User: The target is a MerR HTH family regulatory protein from Streptomyces sp. WMMB 322.

Target sequence: MTPMELVEIGEAARRVGVATSALRSYQERSIVTPAARHGGRRIYGPRELQMPAFVQFMRHLGLSPEDTRAVLQDSGDRWRQTVNENRHRAE

Starting nanobody, numbered sequentially: QVQLQESGGGLVQAGGSLRLSCAASGTISSNNIMGWYRQAPGKEREFVAAITDDGFTLYADSVKGRFTISRDNAKNTVYLQMNSLKPEDTAVYYCAVLVTDIARGTSDLYWGQGTQVTVSS

Here is the predicted structure of the unmutated complex.
């Protein structure tokens, strides 16, 4: 198991393989939640970044929206499907 | 470059089991996700299961409770134990790995040639 390392959003985005703006979008959609806040800055560990990484896996595979939704539900995280469909904007 | 070799496919009766293996050759950074997707003739690709290098797993609803994904990081090998197989599981199963280059912030996807799984009723 890789030791936990807490990083700010820029490094977090690099670890997921996305632009920083994309990681902010994931956060707005509740796909990622920071591990903690330190000095007003949000920080992330490997555990927090695993779901964004799985979303990237699905996107690179070009899988259907139904398969993407199923992946978001896999860990019993029903809330992620609900967030995507009824929360802050039409998706 | 990463190359993937799949094995373990075949013909099996409904209710039976198969174990798929996929070994990745070459040097893979610790920041990767290995997994499986499948495709039956005339159908779209379907996600099956994936596992991170830290061991976090995700499964498609259609296989949850019947399939188990695991990996051996020392061998860079991912496994899919498939139990209680149904005719609907008939497909070509592909291994895939997404490798993220942390220094560049980029990801590259690799996949294998596929292995046929046929479940007869």
């Amino acid at each position: 198991m890789t030791p936990m390392e807490l990083v700010e959003i820029g490094e977090a985005a690099r670890r997921v393989g996305v632009a920083t703006s994309a990681l902010r979008s994931y956060q707005e959609r509740s796909i990622v939640t920071p591990a903690a806040r330190h000095g007003g800055r949000r920080i992330y560990g490997p555990r927090e970044l695993q779901m964004p990484a799985f979303v990237q896996f699905m996107r690179h595979l070009g899988l259907s929206p139904e398969d993407t939704r199923a992946v978001l539900q896999d860990s019993g995280d029903r809330w992620r499907q609900t967030v995507n469909e009824n929360r802050h904007r039409a998706e | 470059q990463v190359q993937l070799q799949e094995s373990g496919g075949g013909l099996v009766q409904a209710g039976g089991s198969l174990r798929l293996s996929c070994a990745a050759s070459g040097t893979i950074s610790s920041n990767n996700i290995m997994g499986w997707y499948r495709q039956a003739p005339g159908k779209e690709r379907e996600f099956v299961a994936a596992i991170t290098d830290d061991g976090f797993t995700l499964y498609a609803d259609s296989v949850k409770g019947r399939f188990t994904i695991s990996r051996d990081n020392a061998k860079n090998t991912v496994y899919l134990q498939m139990n209680s197989l149904k005719p609907e599981d008939t497909a070509v199963y592909y291994c895939a790995v997404l490798v993220t280059d942390i220094a560049r912030g980029t990801s590259d996807l690799y996949w294998g040639q596929g292995t046929q799984v046929t479940v007869s009723s």

Expert: All structures here are computed, so every effect on binding is a prediction rather than a measurement.

User: What does A50->S + I51->V + L58->M + A96->V do to the nanobody?

Expert: The mutant comes out far behind in the prediction. Originally, binder A50, L58 and A96 sit against the target's F54 and F57, while I51 only grazes F54. The mutant has no reliable pose. Disturbing the fit around these aromatic rings is a plausible cause, but no single mutation can be blamed.

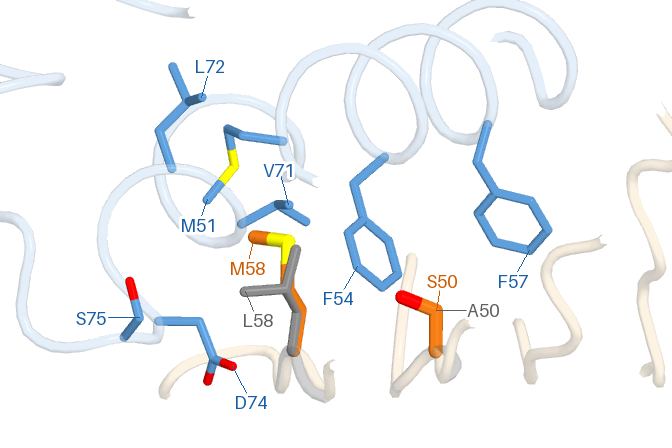
L58->M and A50->S overlaid on the earlier pose near target F54, F57 and V71, with old side chains gray, new ones orange and target residues blue. In every panel, a dashed line is a polar contact in that particular model; the text counts only contacts that most of the models share.

User: What about S107->Q in CDR3?

Expert: Computed binding goes up, and this mutant becomes the incumbent. Serine only brushes target V16, G17 and H60. Glutamine lies against G17 and H60 and hydrogen-bonds to Q56 and the V16 backbone. Its longer side chain apparently reaches polar partners that serine cannot.

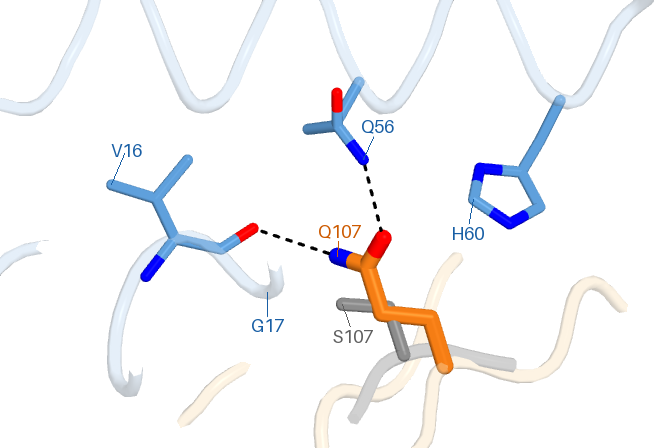
S107->Q with target V16, G17, Q56 and H60.

User: And I33->L in CDR1?

Expert: It is predicted to be very harmful. Isoleucine nestles against target A53, F54 and F57, whereas leucine yields no dependable pose. The two are equally large and similarly hydrophobic, so shape probably matters: leucine branches farther from the backbone.

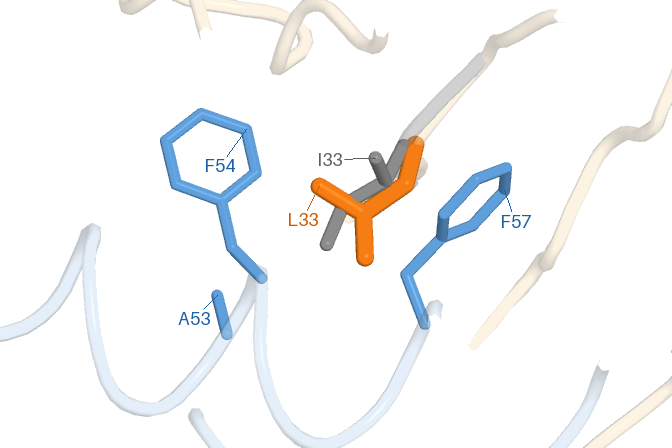
I33->L overlaid on the earlier pose, with target A53, F54 and F57.

User: How does the neighboring M34->I fare?

Expert: It is level with the incumbent by the score and is not kept. Either side chain only skims target F57. This position usually faces a nanobody's core, which may explain the tolerance.

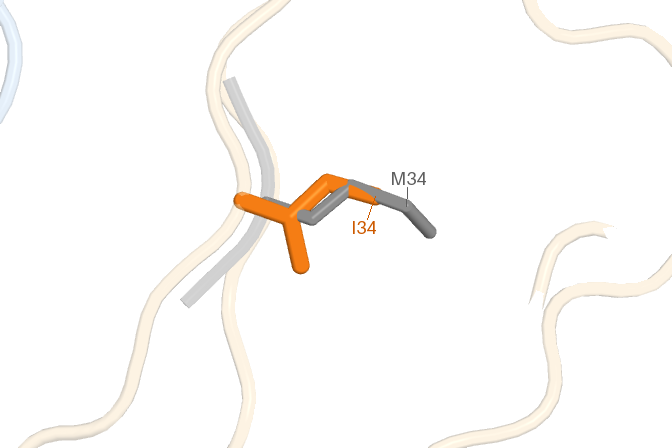
M34->I, with no target residue near enough to draw.

User: What happens with D54->K + L58->T + A96->V + L98->F?

Expert: Computed binding goes down sharply. In the incumbent, binder L58 meets target F54, M58 and V71, A96 meets F57, and L98 meets Q56, F57 and H60. Binder D54 is peripheral. The mutant cannot be placed reliably. Extra bulk around target F57 could be responsible, though the mutations are not separated.

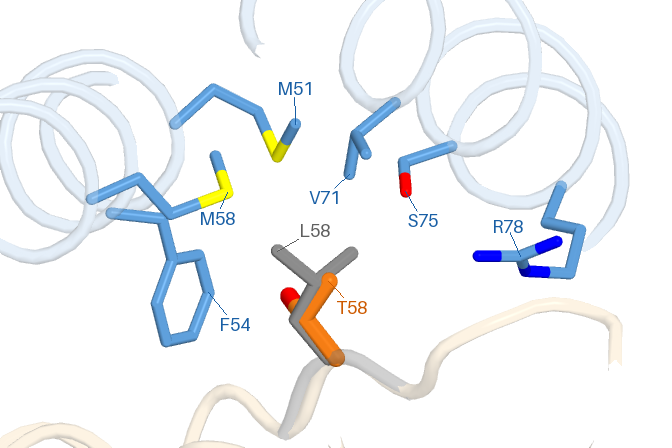
L58->T overlaid on the earlier pose, with target residues including F54, M58 and V71.

User: And I33->V + D53->S + D54->L + I102->P?

Expert: This mutant is superior by the score and takes over as incumbent. Binder V33 keeps the contacts with target A53, F54 and F57, and P102 keeps those with R14 and R15. Binder position 53 has no consistent contact before or after.

Where D54 merely grazed target P3 and P46, L54 rests against target Q50, and binder T52 now also touches and hydrogen-bonds to Q50. Meanwhile binder F56 loses target P46, and Q107 loses G17. A closer CDR2 fit around Q50 may explain the gain, but the credit belongs to the set.

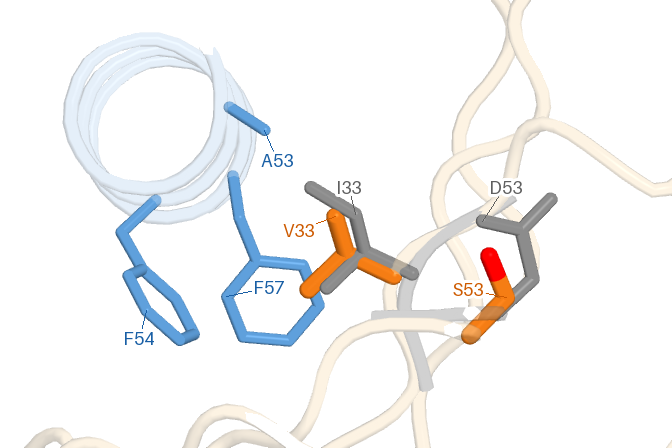
I33->V and D53->S with target A53, F54 and F57.

User: What does P102->A do?

Expert: It is predicted to be harmless but no improvement, so proline stays. Alanine lies against target R14 and R15 just as proline does, suggesting that this contact does not need the ring.

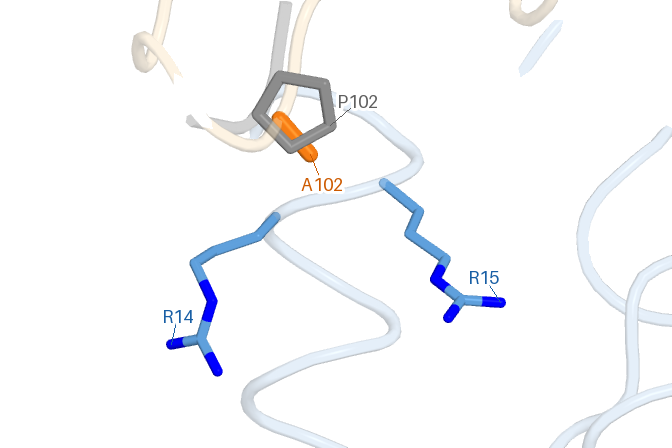
P102->A with target R14 and R15.

User: How about T52->F in CDR2?

Expert: The mutant is far inferior by the score. Threonine fits against target Q50 and F54 and hydrogen-bonds to Q50. With phenylalanine, no trustworthy pose emerges. It removes the hydroxyl and adds a large rigid ring, and crowding seems the likelier problem.

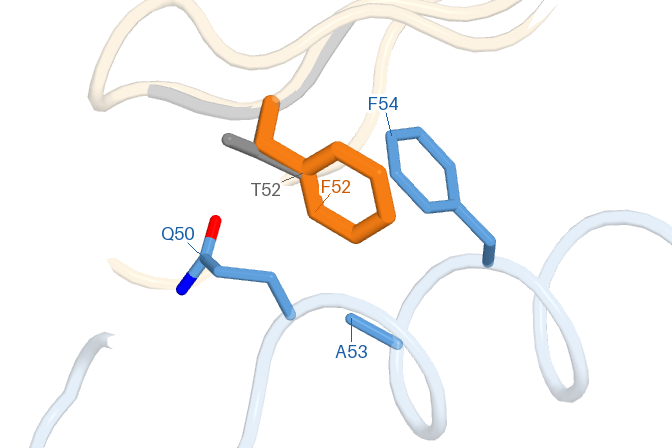
T52->F overlaid on the earlier pose, with target Q50, A53 and F54.

User: And T100->M in CDR3?

Expert: Computed binding goes down. Threonine lightly touches the target from R14 to G17. Methionine makes firmer contact with target V16 and A53, but binder P102 loses target R14 and L109 loses L61. The longer side chain may gain its own contacts by displacing the rest of the loop.

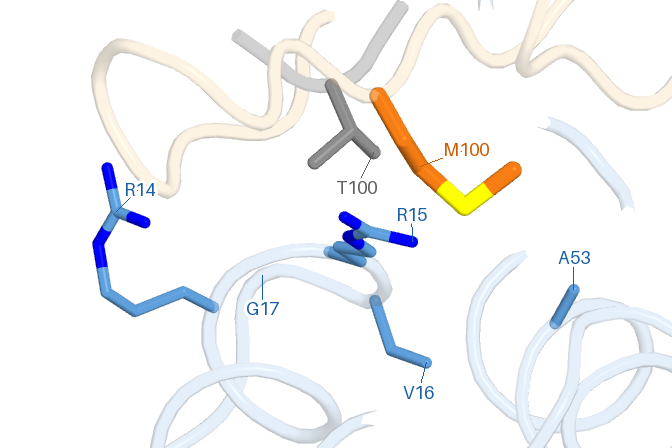
T100->M with target R14, R15, V16, G17 and A53.

User: What about Y59->S?

Expert: The prediction is essentially unchanged, and the incumbent stands. Tyrosine only brushes target V71, and serine brushes V71 and S75. The ring seems to contribute little at this edge of the interface.

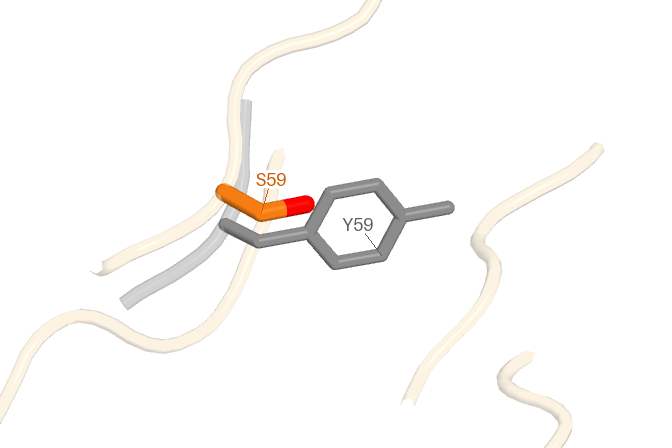
Y59->S, with no target residue near enough to draw.

User: What does L98->V do?

Expert: It comes out behind in the prediction. Leucine spans target Q56, F57 and H60, while valine keeps F57 and H60 but loses Q56. The shorter side chain probably leaves this patch underfilled.

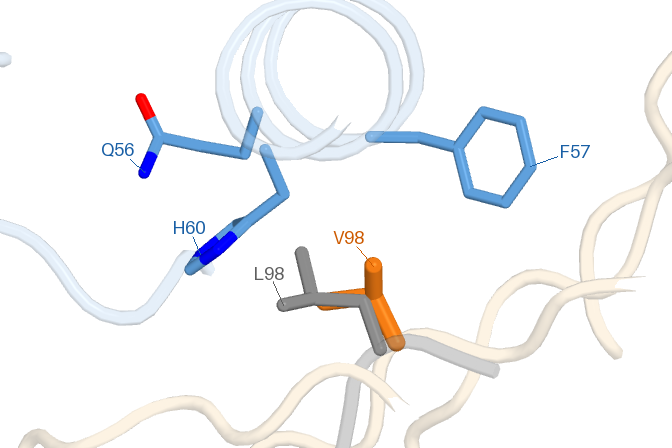
L98->V with target Q56, F57 and H60.

User: And G35->L + A50->F + T52->N + A96->M?

Expert: Together they are predicted to be severely harmful. Binder G35, A50 and A96 are small residues facing target F57, with A50 also against F54 and T52 bonded to Q50. The mutant has no credible pose. Enlarging the small residues likely leaves no room for F57, though individual effects are unresolved.

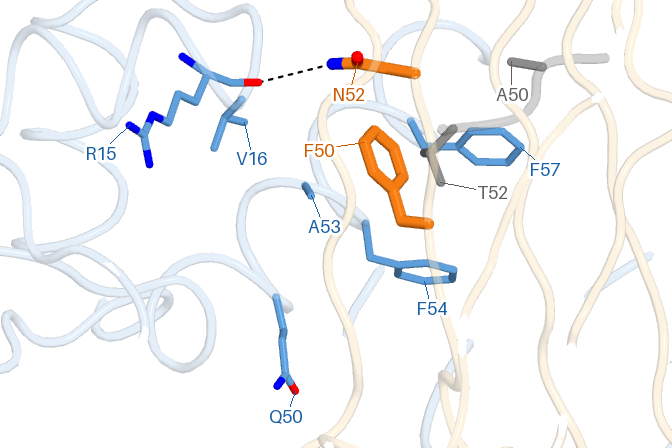
T52->N and A50->F with target residues including Q50, F54 and F57.

User: How does T52->L fare?

Expert: It comes out about even in the prediction, so T52 stays. Leucine still contacts target Q50 and F54 but cannot keep threonine's hydrogen bond. Binder S53 now bonds to Q50 instead, and F47 gains target F54. Binder V33, A50 and F56 lose target F54, F57 and R47, respectively.

These shifts seem to cancel. The hydroxyl is evidently replaceable, which supports bulk or shape as the trouble with phenylalanine.

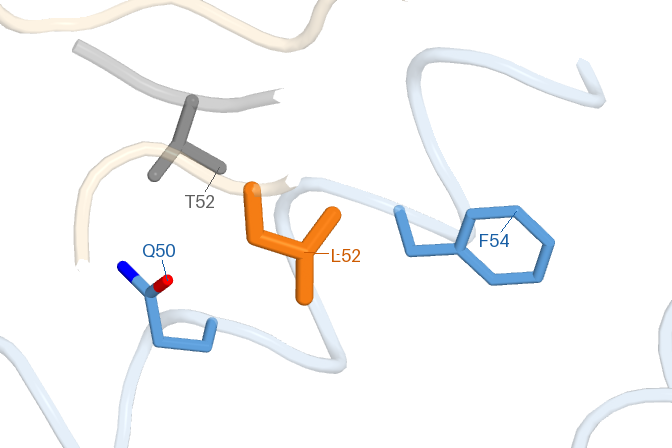
T52->L with target Q50 and F54.

User: What about G35->M?

Expert: Computed binding falls steeply. Glycine hardly contacts target F57, yet methionine leaves the complex without a reliable pose. Having no side chain here probably makes room for the target's ring, so a sparse contact need not mean spare space.

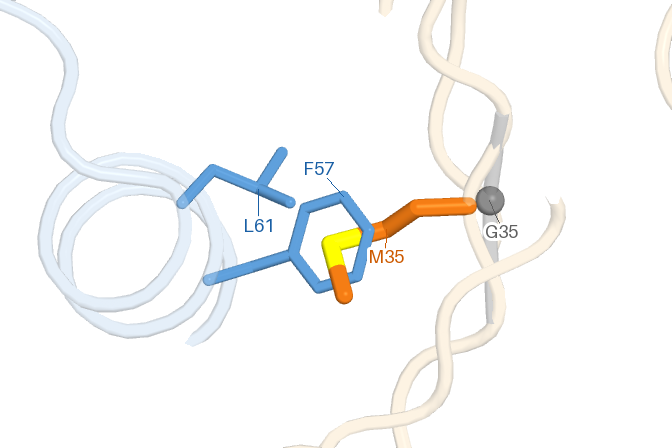
G35->M overlaid on the earlier pose, with target F57 and L61.

User: And V33->F?

Expert: By the score it is much inferior. Valine fits against target A53, F54 and F57, and phenylalanine gives no convincing pose. With isoleucine and valine accommodated but leucine not, the site appears to need a compact side chain branched at the beta carbon.

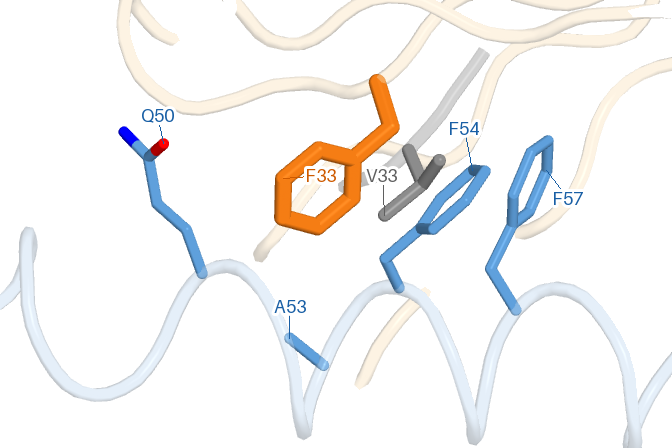
V33->F with target Q50, A53, F54 and F57.

User: What does L58->P do?

Expert: It is predicted to be helpful and becomes the incumbent. Leucine contacts target F54, M58 and V71, while proline keeps only F54. Elsewhere, binder S53 hydrogen-bonds to target Q50 through both backbone and side chain, and F47 gains target F54. Binder V33 and T52 lose F54, and F56 loses target R47.

Proline may settle CDR2 in a favorable position. The contacts alone do not explain the gain, since T52->L brings similar new ones without a predicted benefit.

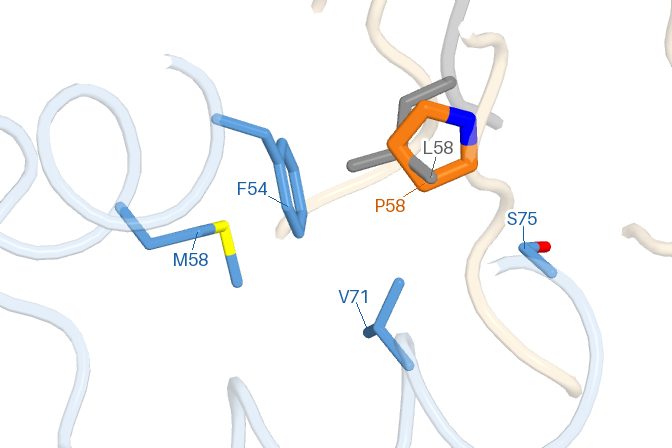
L58->P with target F54, M58, V71 and S75.

User: Which design is best overall?

Expert: The one carrying I33->V + D53->S + D54->L + L58->P + I102->P + S107->Q. It comes out far ahead of the start in the prediction, with a confidently modeled interface.

Final sequence: QVQLQESGGGLVQAGGSLRLSCAASGTISSNNVMGWYRQAPGKEREFVAAITSLGFTPYADSVKGRFTISRDNAKNTVYLQMNSLKPEDTAVYYCAVLVTDPARGTQDLYWGQGTQVTVSS

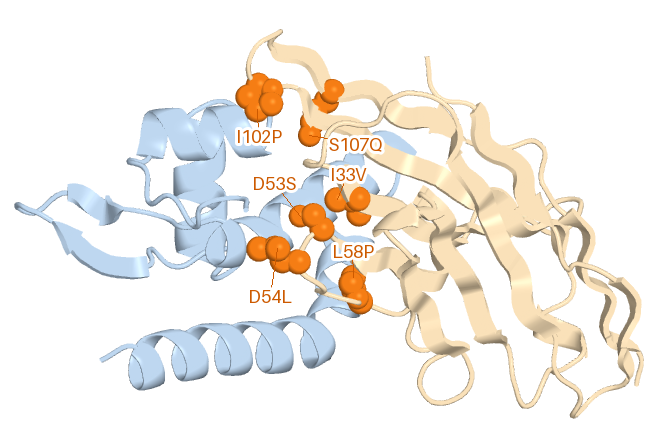
The final complex, with the target pale blue, the binder pale orange and side chains that differ from the start as orange spheres.

User: What does this target want from a binder?

Expert: The predictions favor a close hydrophobic fit around target F54 and F57. That means compact, beta-branched valine or isoleucine at binder 33, glycine at 35, and probably small residues at 50 and 96, although those two change only in combinations. Proline is favored over leucine at 58.

Larger binder side chains surround this center. F47 covers target F54, F57, M58, L63 and V71, and F56 lies among residues including M51, L72 and W79. L98 reaches target Q56, F57 and H60, while Y37 and L109 meet L61. Of these, only L98 is varied, and leucine is favored over valine.

Polar contacts line the rim. Binder Q107 bonds to target Q56, H60 and the V16 backbone, and T52, S53 and the L54 backbone bond to Q50. Binder N31 and R45 bond to the backbone of target R15 and L61, respectively, and K64 forms a salt bridge with D74.

Binder positions 34, 59 and 102 tolerate the substitutions tried. The predictions disfavor leucine or phenylalanine at 33, phenylalanine at 52, and methionine at 35 or 100. Above all, they argue against adding bulk where the binder faces the target's F54 and F57.